Scientist: How does a small protein cover a surface that mixes greasy side chains with charged loops and exposed backbone? That is the problem posed by UPF0301 protein azo3459 from Azoarcus sp.

The target sequence is: MDTGSANLTHHFLIAMPNMADPHFARTLTYIAEHSDQGALGLIINRPLDMTLETLFERVELPLEADGFAGQPVYFGGPVQTDRGFVLHRPAGDWHSTLRVNDDIALTSSRDILQSIGSSGEPQEVLISLGYAGWTAGQLEDELAQNAWLTVPADLGIIFDLPPEERLVAAMQKLGVDFAKLSEVAGHA

The starting minibinder is: PGYYAKKLSEGAREVFKNFGKNYAGTDDDVFDEYSDEELMALVRENPDEYFEFIEENAVEFFKAWLAQ

Structure prediction before any mutation:
């Protein structure tokens, strides 16, 4: 045994057909942090039927910048769905910002919503309720069982594509024989 | 931590209990007696219903978060 130490920070997880947890079937998940303590990610292709314009209006925050109003709020995962999580570019620095790298960060403090509404910063956002979490060793075990394909993240997939196109785009970046991967998933 | 943590945070537990009440069609506090594992199983086994519950209550969740 030798390969369970791969670091998947700033990668996508593509749910394989044998995915046992139905919350993650047909999902594309962005991993913001992966260490020997566990992992944290957001599902980026499950929009809720709610736009940022509607959200900001109902929570009584201004939304003065033009570029956000038609964007949906997302279901980021089943964990802590009573809290907001914002994946954003540029990285910036809000109260609870987890900087993934120089280009992208995940913020879970409410000051970012006020900033988005008033100044339009950060410029590119994906706003969710809840997140996907893995305890220590869990993601590694799931990878060993072929539950996920992995591919380095692509910011264009996150911020420039509509949610329904993201999974296919991530699969295309793999450049691998999809029929062979389906065959491997069948041997779980 | 994560989705399969041994213990739910207080907030996460309240969300799951309220989902249970909605799913069962009751106002009763029957889910107060559920363990964290039982609540997690309820959510895991009913993914479409849970997603709809979160979607229908999203504004209230954001309001509660912002009021803290």
């Amino acid at each position: 045994m030798d390969t369970g130490s791969a670091n998947l920070t700033h990668h996508f997880l593509i749910a394989m057909p044998n995915m046992a947890d139905p919350h993650f079937a047909r999902t594309l998940t962005y991993i913001a942090e992966h260490s020997d303590q566990g992992a944290l990610g957001l599902i980026i292709n499950r929009p809720l039927d709610m736009t940022l314009e509607t959200l900001f209006e109902r929570v009584e925050l201004p939304l003065e910048a033009d570029g956000f109003a038609g964007q949906p709020v997302y279901f980021g995962g089943p964990v802590q769905t009573d809290r907001g999580f914002v994946l954003h570019r540029p990285a910036g620095d809000w109260h609870s910002t987890l900087r993934v790298n120089d280009d992208i960060a995940l913020t879970s403090s409410r000051d970012i919503l006020q900033s988005i509404g008033s100044s339009g910063e950060p410029q590119e956002v994906l706003i969710s309720l809840g997140y996907a979490g893995w305890t220590a060793g869990q993601l590694e075990d799931e990878l060993a069982q072929n539950a996920w394909l992995t591919v380095p993240a692509d910011l264009g997939i996150i911020f420039d594509l509509p949610p329904e196109e993201r999974l296919v785009a991530a699969m295309q970046k793999l450049g691998v024989d999809f029929a062979k991967l389906s065959e491997v998933a069948g041997h779980a | 931590p994560g989705y399969y943590a041994k213990k739910l945070s207080e907030g996460a537990r309240e969300v799951f209990k309220n989902f249970g009440k909605n799913y069962a069609g009751t106002d009763d506090d029957v889910f107060d007696e559920y363990s964290d594992e039982e609540l997690m199983a309820l959510v895991r086994e009913n993914p479409d219903e849970y997603f709809e519950f979160i979607e229908e209550n999203a504004v209230e969740f954001f309001k509660a978060w912002l009021a803290q």

Colleague: Burying hydrocarbon generally pays, but polar groups stripped of water need new partners. All structures and binding effects here are computed and would need experimental confirmation. Each round mutates the template, the best design so far. Mutated residues are the binder's; the residues they touch are the target's.

Scientist: Take G2R, Y3H and G11R. Both glycines only graze the target, while Y3 touches H23, P78 and G133. Any binding penalty?

Colleague: None predicted, and no bonus, so the template stays. R2 takes over Y3's backbone hydrogen bond to G133 and R11 forms a salt bridge with D82, perhaps offsetting the lost tyrosine packing.

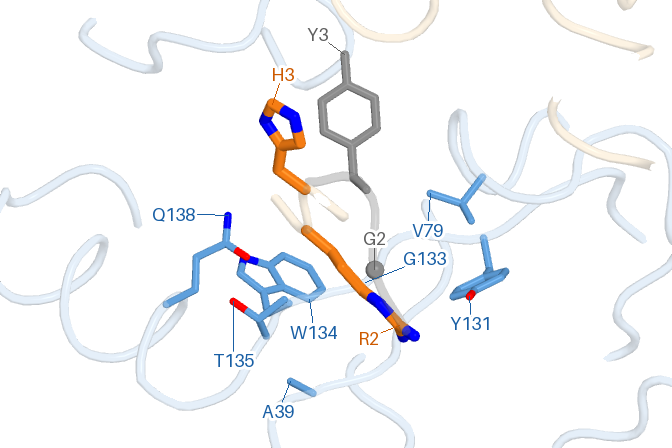
Y3H and G2R near target G133 and W134, with old side chains gray, new ones orange and target residues blue. Each close-up shows one of several predicted models, with close polar atoms joined by dashes; the discussion ignores those that don't recur across predictions.

Scientist: Y4 brushes T135, I54 touches F75 and T81, and L66 lies against target V59, R110 and L113. Would Y4T, I54L and L66E outcompete the template?

Colleague: No, the variant is predicted to lose heavily. T4 hydrogen-bonds to Q138, but L54 loses T81 and E66 keeps only a backbone bond. Putting charge beside a greasy patch is probably costly.

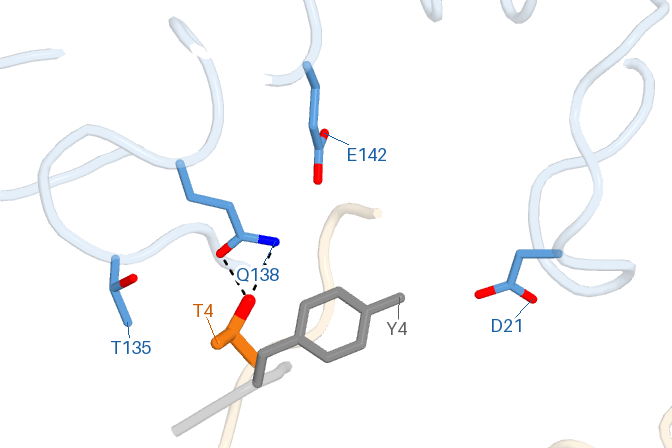
Y4T near target T135 and Q138.

Scientist: Y50 hydrogen-bonds to P78 and T81, and E55 touches L48 and D49. Which direction does binding move with Y4E, Y50F and E55S?

Colleague: Probably downward, as modelled. F50 keeps the packing without the hydrogen bonds, and S55 hardly reaches its partners. Either loss could matter.

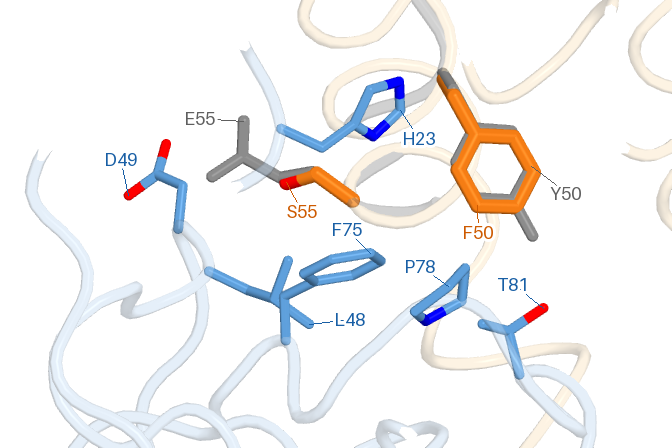
Y50F and E55S near target L48, D49, P78 and T81.

Scientist: Next are Y4S, Y50H and F61I, where F61 rests on D82 and L129. Any penalty?

Colleague: None; it's a predicted bonus, and this becomes the template. S4 hydrogen-bonds to G133 and Q138, H50 bonds to H23 while touching F75 and P78, and I61 keeps both partners. The new polar pairings may explain it.

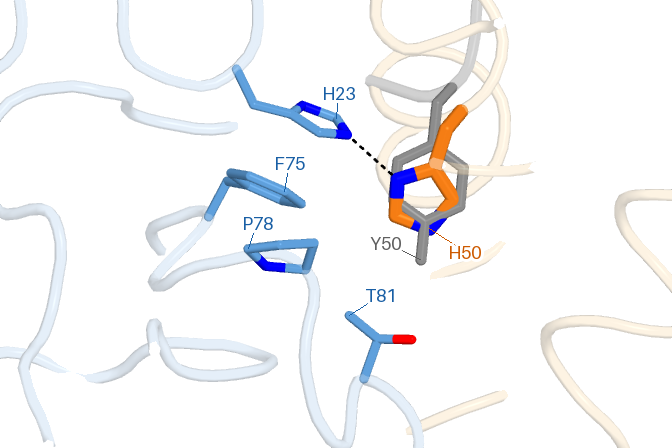
Y50H among target H23, F75, P78 and T81.

Scientist: G2 bonds to G133, E55 to D49's backbone, and binder V59 touches M50 and R58. Would G2K, E55K and V59F beat the template?

Colleague: No, they are expected to lose. K2 adds packing, but K55 drops the D49 bond and F59 leaves M50, which may outweigh it.

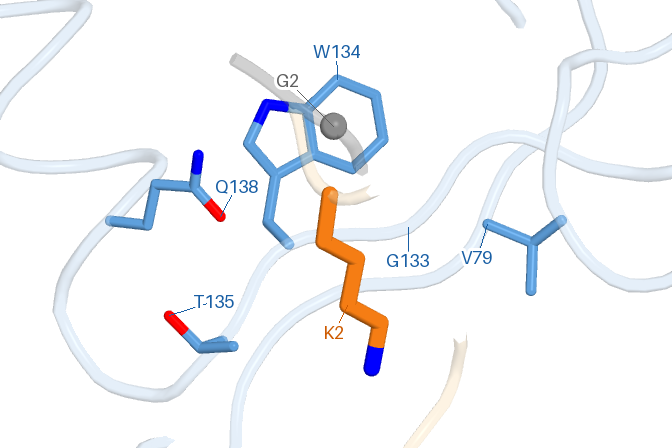
G2K near target G133, W134 and T135, with the old binder overlaid on the new pose.

Scientist: K7's backbone bonds to Q80, V15 touches D82, and D28 has no steady partner. Where do K7E, V15I and D28P send binding?

Colleague: Downward, by prediction. E7 and I15 keep those contacts, which leaves the drop unexplained. Proline might strain the binder's loop.

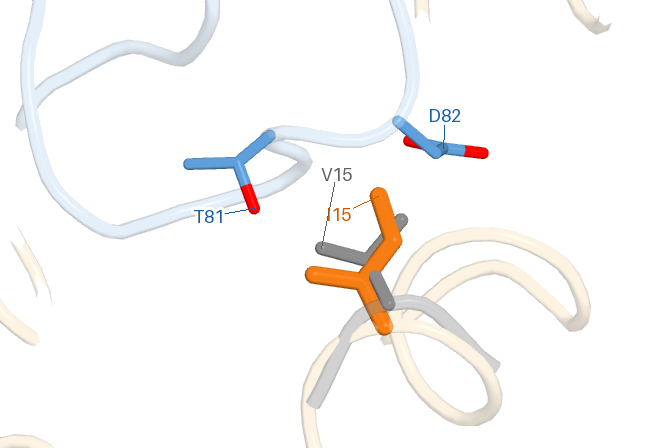
V15I beside target T81 and D82.

Scientist: P1 touches M19, D21 and F24, H50 sits against F75 and P78, and A58 meets M50. Any penalty from P1I, H50S and A58F?

Colleague: Yes, a large computed one. I1 and F58 find extra partners, but S50 keeps only the H23 bond, and binder I54 loses F75. Removing the ring or crowding position 58 may unseat the helix.

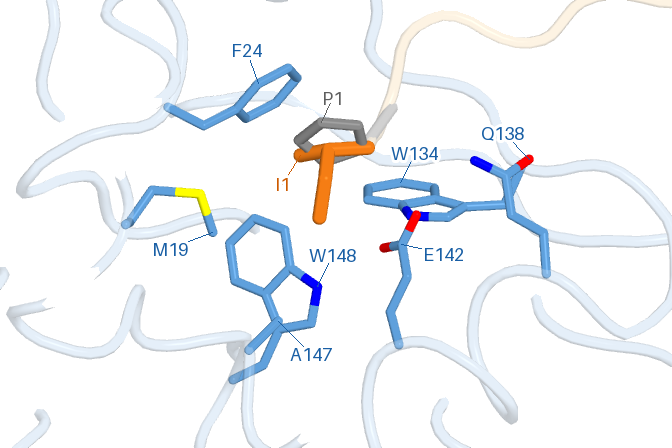
P1I near target M19, F24, E142 and W148.

Scientist: L8 skims Q80, S9 hydrogen-bonds to Q80 and D82, and F62 nestles among L55, V73, L113, I127 and L129. Would L8N, S9E and F62A outcompete the template?

Colleague: No, the prediction has them losing. E9 gives up those bonds, and alanine looks too small for that hydrophobic pocket.

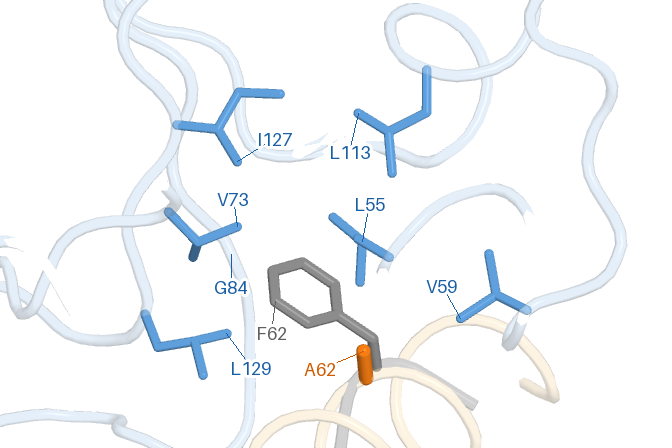
F62A among target L55, V73, L113, I127 and L129.

Scientist: F16 grazes P78, P47 touches P22 and H23, and W65 spans R83, G84, S109, R110 and L113. Which way does binding go with F16T, P47T and W65L?

Colleague: Steeply downward in the model, which cannot place the binder reliably. Losing tryptophan's broad face could be responsible, as could a disturbed fold.

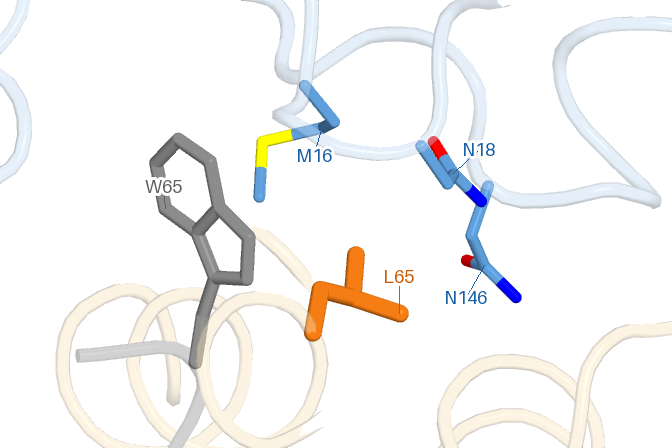
W65L with target M16, N18 and N146, the old binder overlaid on the new pose.

Scientist: Now K7E and V15I, at Q80 and D82, come with Y23L, which replaces a residue lacking steady target contact. Any penalty?

Colleague: None; predicted binding improves, and all three enter the template. Their contacts are unchanged and offer no explanation. The earlier round had D28P in place of Y23L, suggesting an effect within the binder.

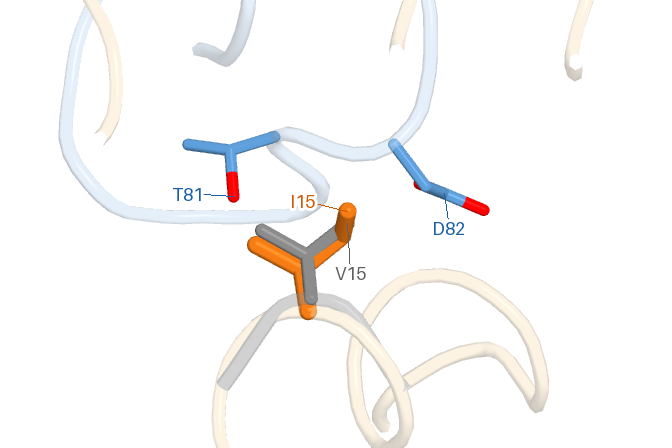
V15I next to target T81 and D82.

Scientist: S4 bonds to G133 and Q138, G11 brushes D82, and V43 brushes H23. Would S4L, G11H and V43Y beat the template?

Colleague: No, they are predicted to fall far behind. L4 packs but loses both bonds, while neither new ring gains real contact. The added bulk may displace the binder's opening loop.

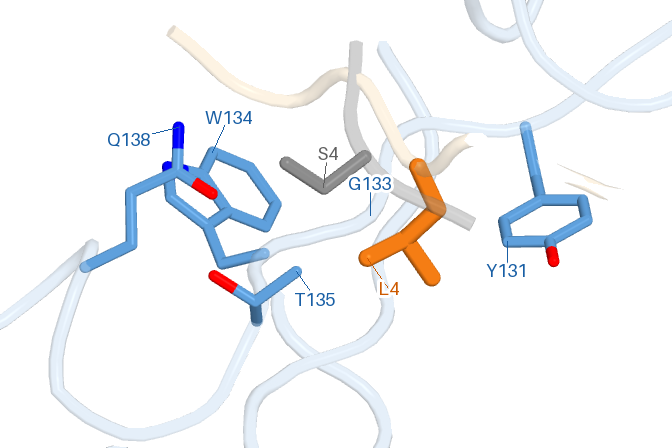
S4L near target G133, W134, T135 and Q138.

Scientist: P1 touches M19 and F24, Y3 hydrogen-bonds to D21 and H23, and D48 skims P22. Where does binding move with P1M, Y3F and D48E?

Colleague: Nowhere; the prediction stays flat. F3 loses those bonds, perhaps balanced by M1 reaching W148 and E48 pairing with R46.

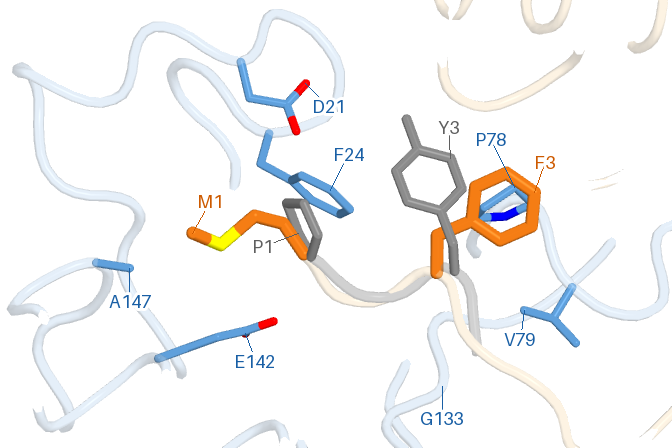
P1M and Y3F near target D21, F24, P78 and E142.

Scientist: G11, V43 and K63 make only glancing contact, with D82, H23 and R58 respectively. Any penalty from G11Y, V43T and K63E?

Colleague: Yes, a heavy one is predicted. Y11 settles against D82, but binder E7 and S9 lose their backbone bonds to Q80, so the loop may have shifted.

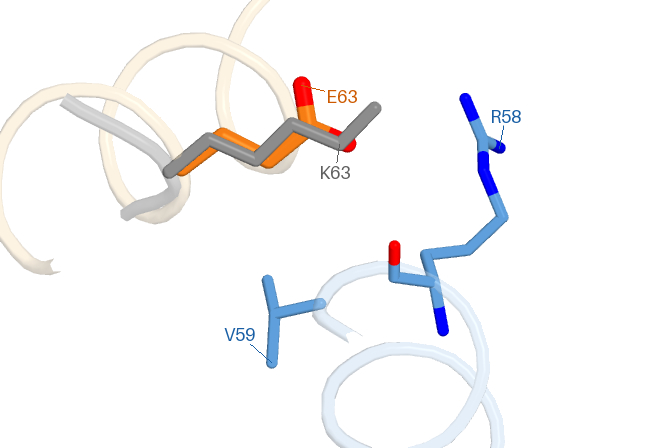
K63E beside target R58 and V59.

Scientist: H50 and F51 both cover F75, and L66 meets target V59, L61 and L113. Would H50N, F51S and L66E outcompete the template?

Colleague: No, they are expected to lose badly. N50 and S51 bond to H23 and E66 forms a salt bridge with R110, but these apparently cannot replace the hydrophobic packing.

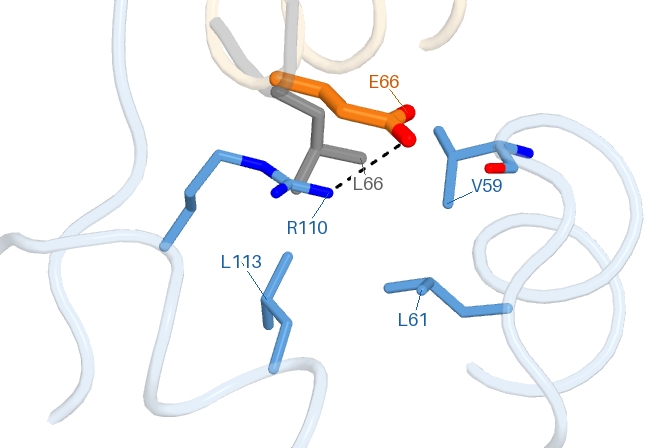
L66E among target V59, L61, R110 and L113.

Scientist: S4 bonds to Q138, P47 rests on P22, and H50 bonds to H23. Which direction with S4Y, P47A and H50F?

Colleague: Computed binding stays level. Y4 now bonds to H23, A47 keeps its packing, and F50 still covers F75, suggesting that another ring can serve there.

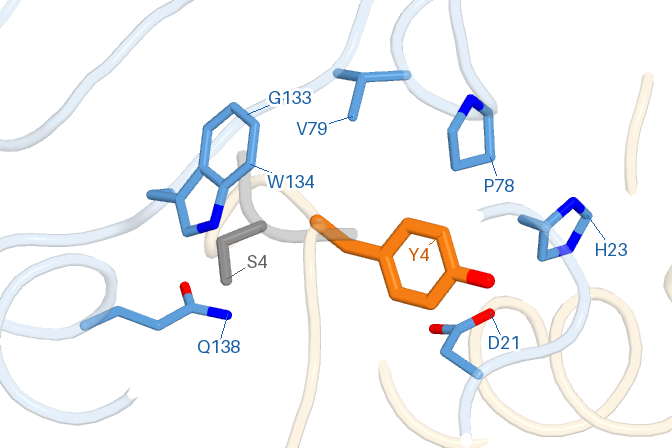
S4Y near target H23, P78, V79 and G133.

Scientist: Consider P47T, K63F and L66F. P47 touches P22 and H23, K63 grazes R58, and L66 meets L61 and L113. Any penalty?

Colleague: Yes, a predicted penalty. T47 keeps its partners and both phenylalanines add packing, so the contacts don't readily explain it.

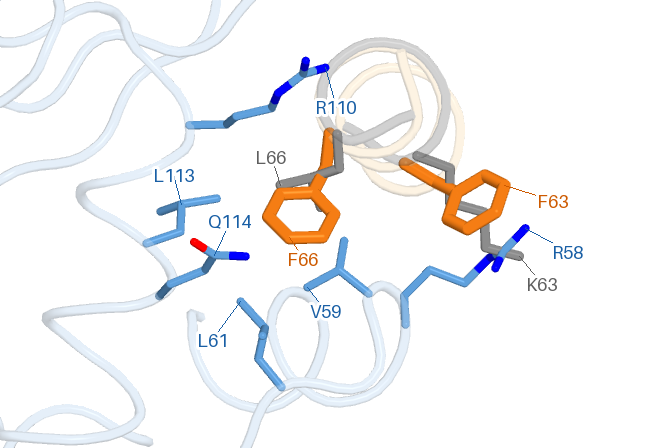
L66F and K63F near target R58, V59, L61 and L113.

Scientist: Y3 bonds to D21, H23 and G133, L8 skims Q80, and Q68's backbone bonds to R110. Would Y3I, L8H and Q68E beat the template?

Colleague: No, the model has them trailing. I3 touches only V79, and E68 pairs with R83 but approaches the like-charged D82. Lost anchoring and repulsion may both contribute.

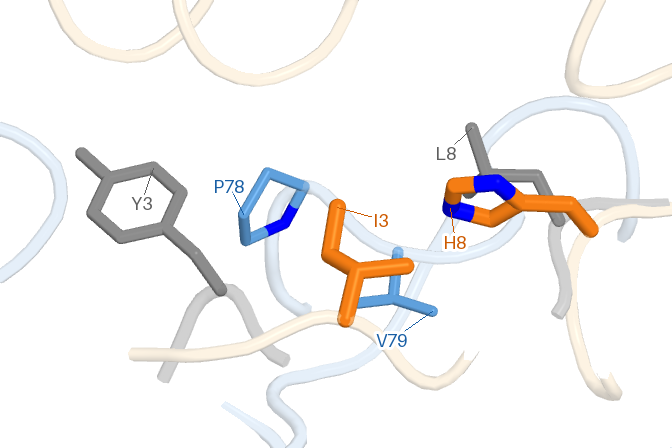
Y3I and L8H with target P78 and V79, the old binder overlaid on the new pose.

Scientist: S4 lies against W134 and T135, N22 has no steady partner, and H50 bonds to H23. Where do S4Y, N22E and H50F take binding?

Colleague: Nowhere much, by prediction. Y4 keeps that packing, E22 stays free, and F50 exchanges H23 for T81, apparently an even trade overall.

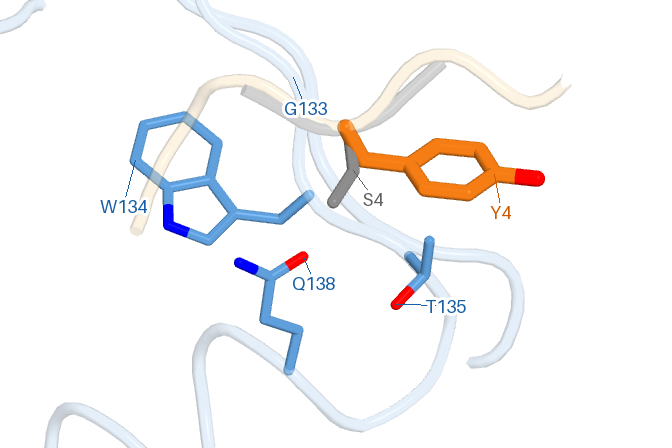
S4Y beside target G133, W134 and T135.

Scientist: And S4Y, P47A and E55M? S4 bonds to G133 and Q138, P47 touches P22 and H23, and E55 lies on L48 and D49. Any penalty?

Colleague: None; it's a predicted bonus, and all three are kept. Y4 retains the G133 bond, A47's backbone bonds to H23, and M55 covers L48 and D49. The first two mutations gave no gain alongside H50F, so an uncharged side chain beside D49 may help, though keeping H50 could matter too.

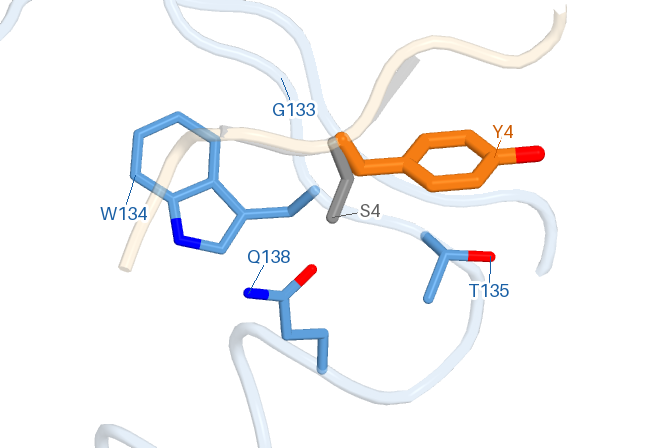
S4Y with target G133, W134, T135 and Q138.

Scientist: Which design ranks highest overall?

Colleague: That one, with predicted binding far better than the start. It carries K7E, V15I, Y23L, P47A, Y50H, E55M and F61I, with position 4 back to tyrosine.

Its sequence is: PGYYAKELSEGAREIFKNFGKNLAGTDDDVFDEYSDEELMALVRENADEHFEFIMENAVEIFKAWLAQ

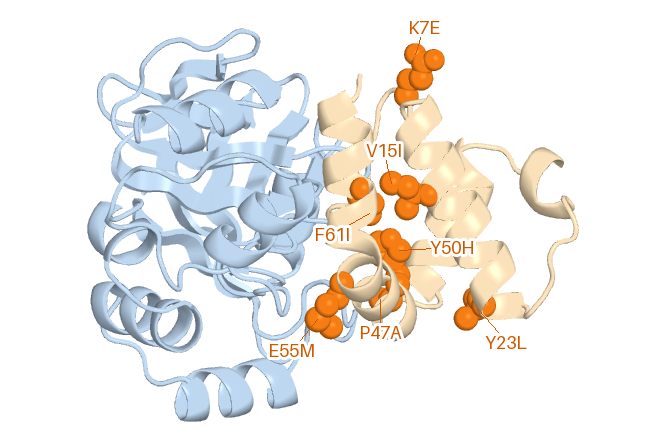
The final complex, with the target pale blue, the binder pale orange and side chains that differ from the start as orange spheres.

Scientist: So what does this target want from a binder?

Colleague: The predictions favor a largely hydrophobic face on the binder's third helix: rings at 50 and 51 over target F75, methionine at 55 against L48, phenylalanine at 62 in the pocket, and tryptophan at 65 and leucine at 66 by L113. They also favor an opening loop whose backbone bonds to target G133 and Q80, with an aromatic residue at 3 and serine at 9.

They disfavor variants that shrink 50, 51, 62 or 65, or put glutamate at 66, and extra bulk or salt bridges guarantee nothing. Since the mutations come in groups, each single-position preference remains an inference.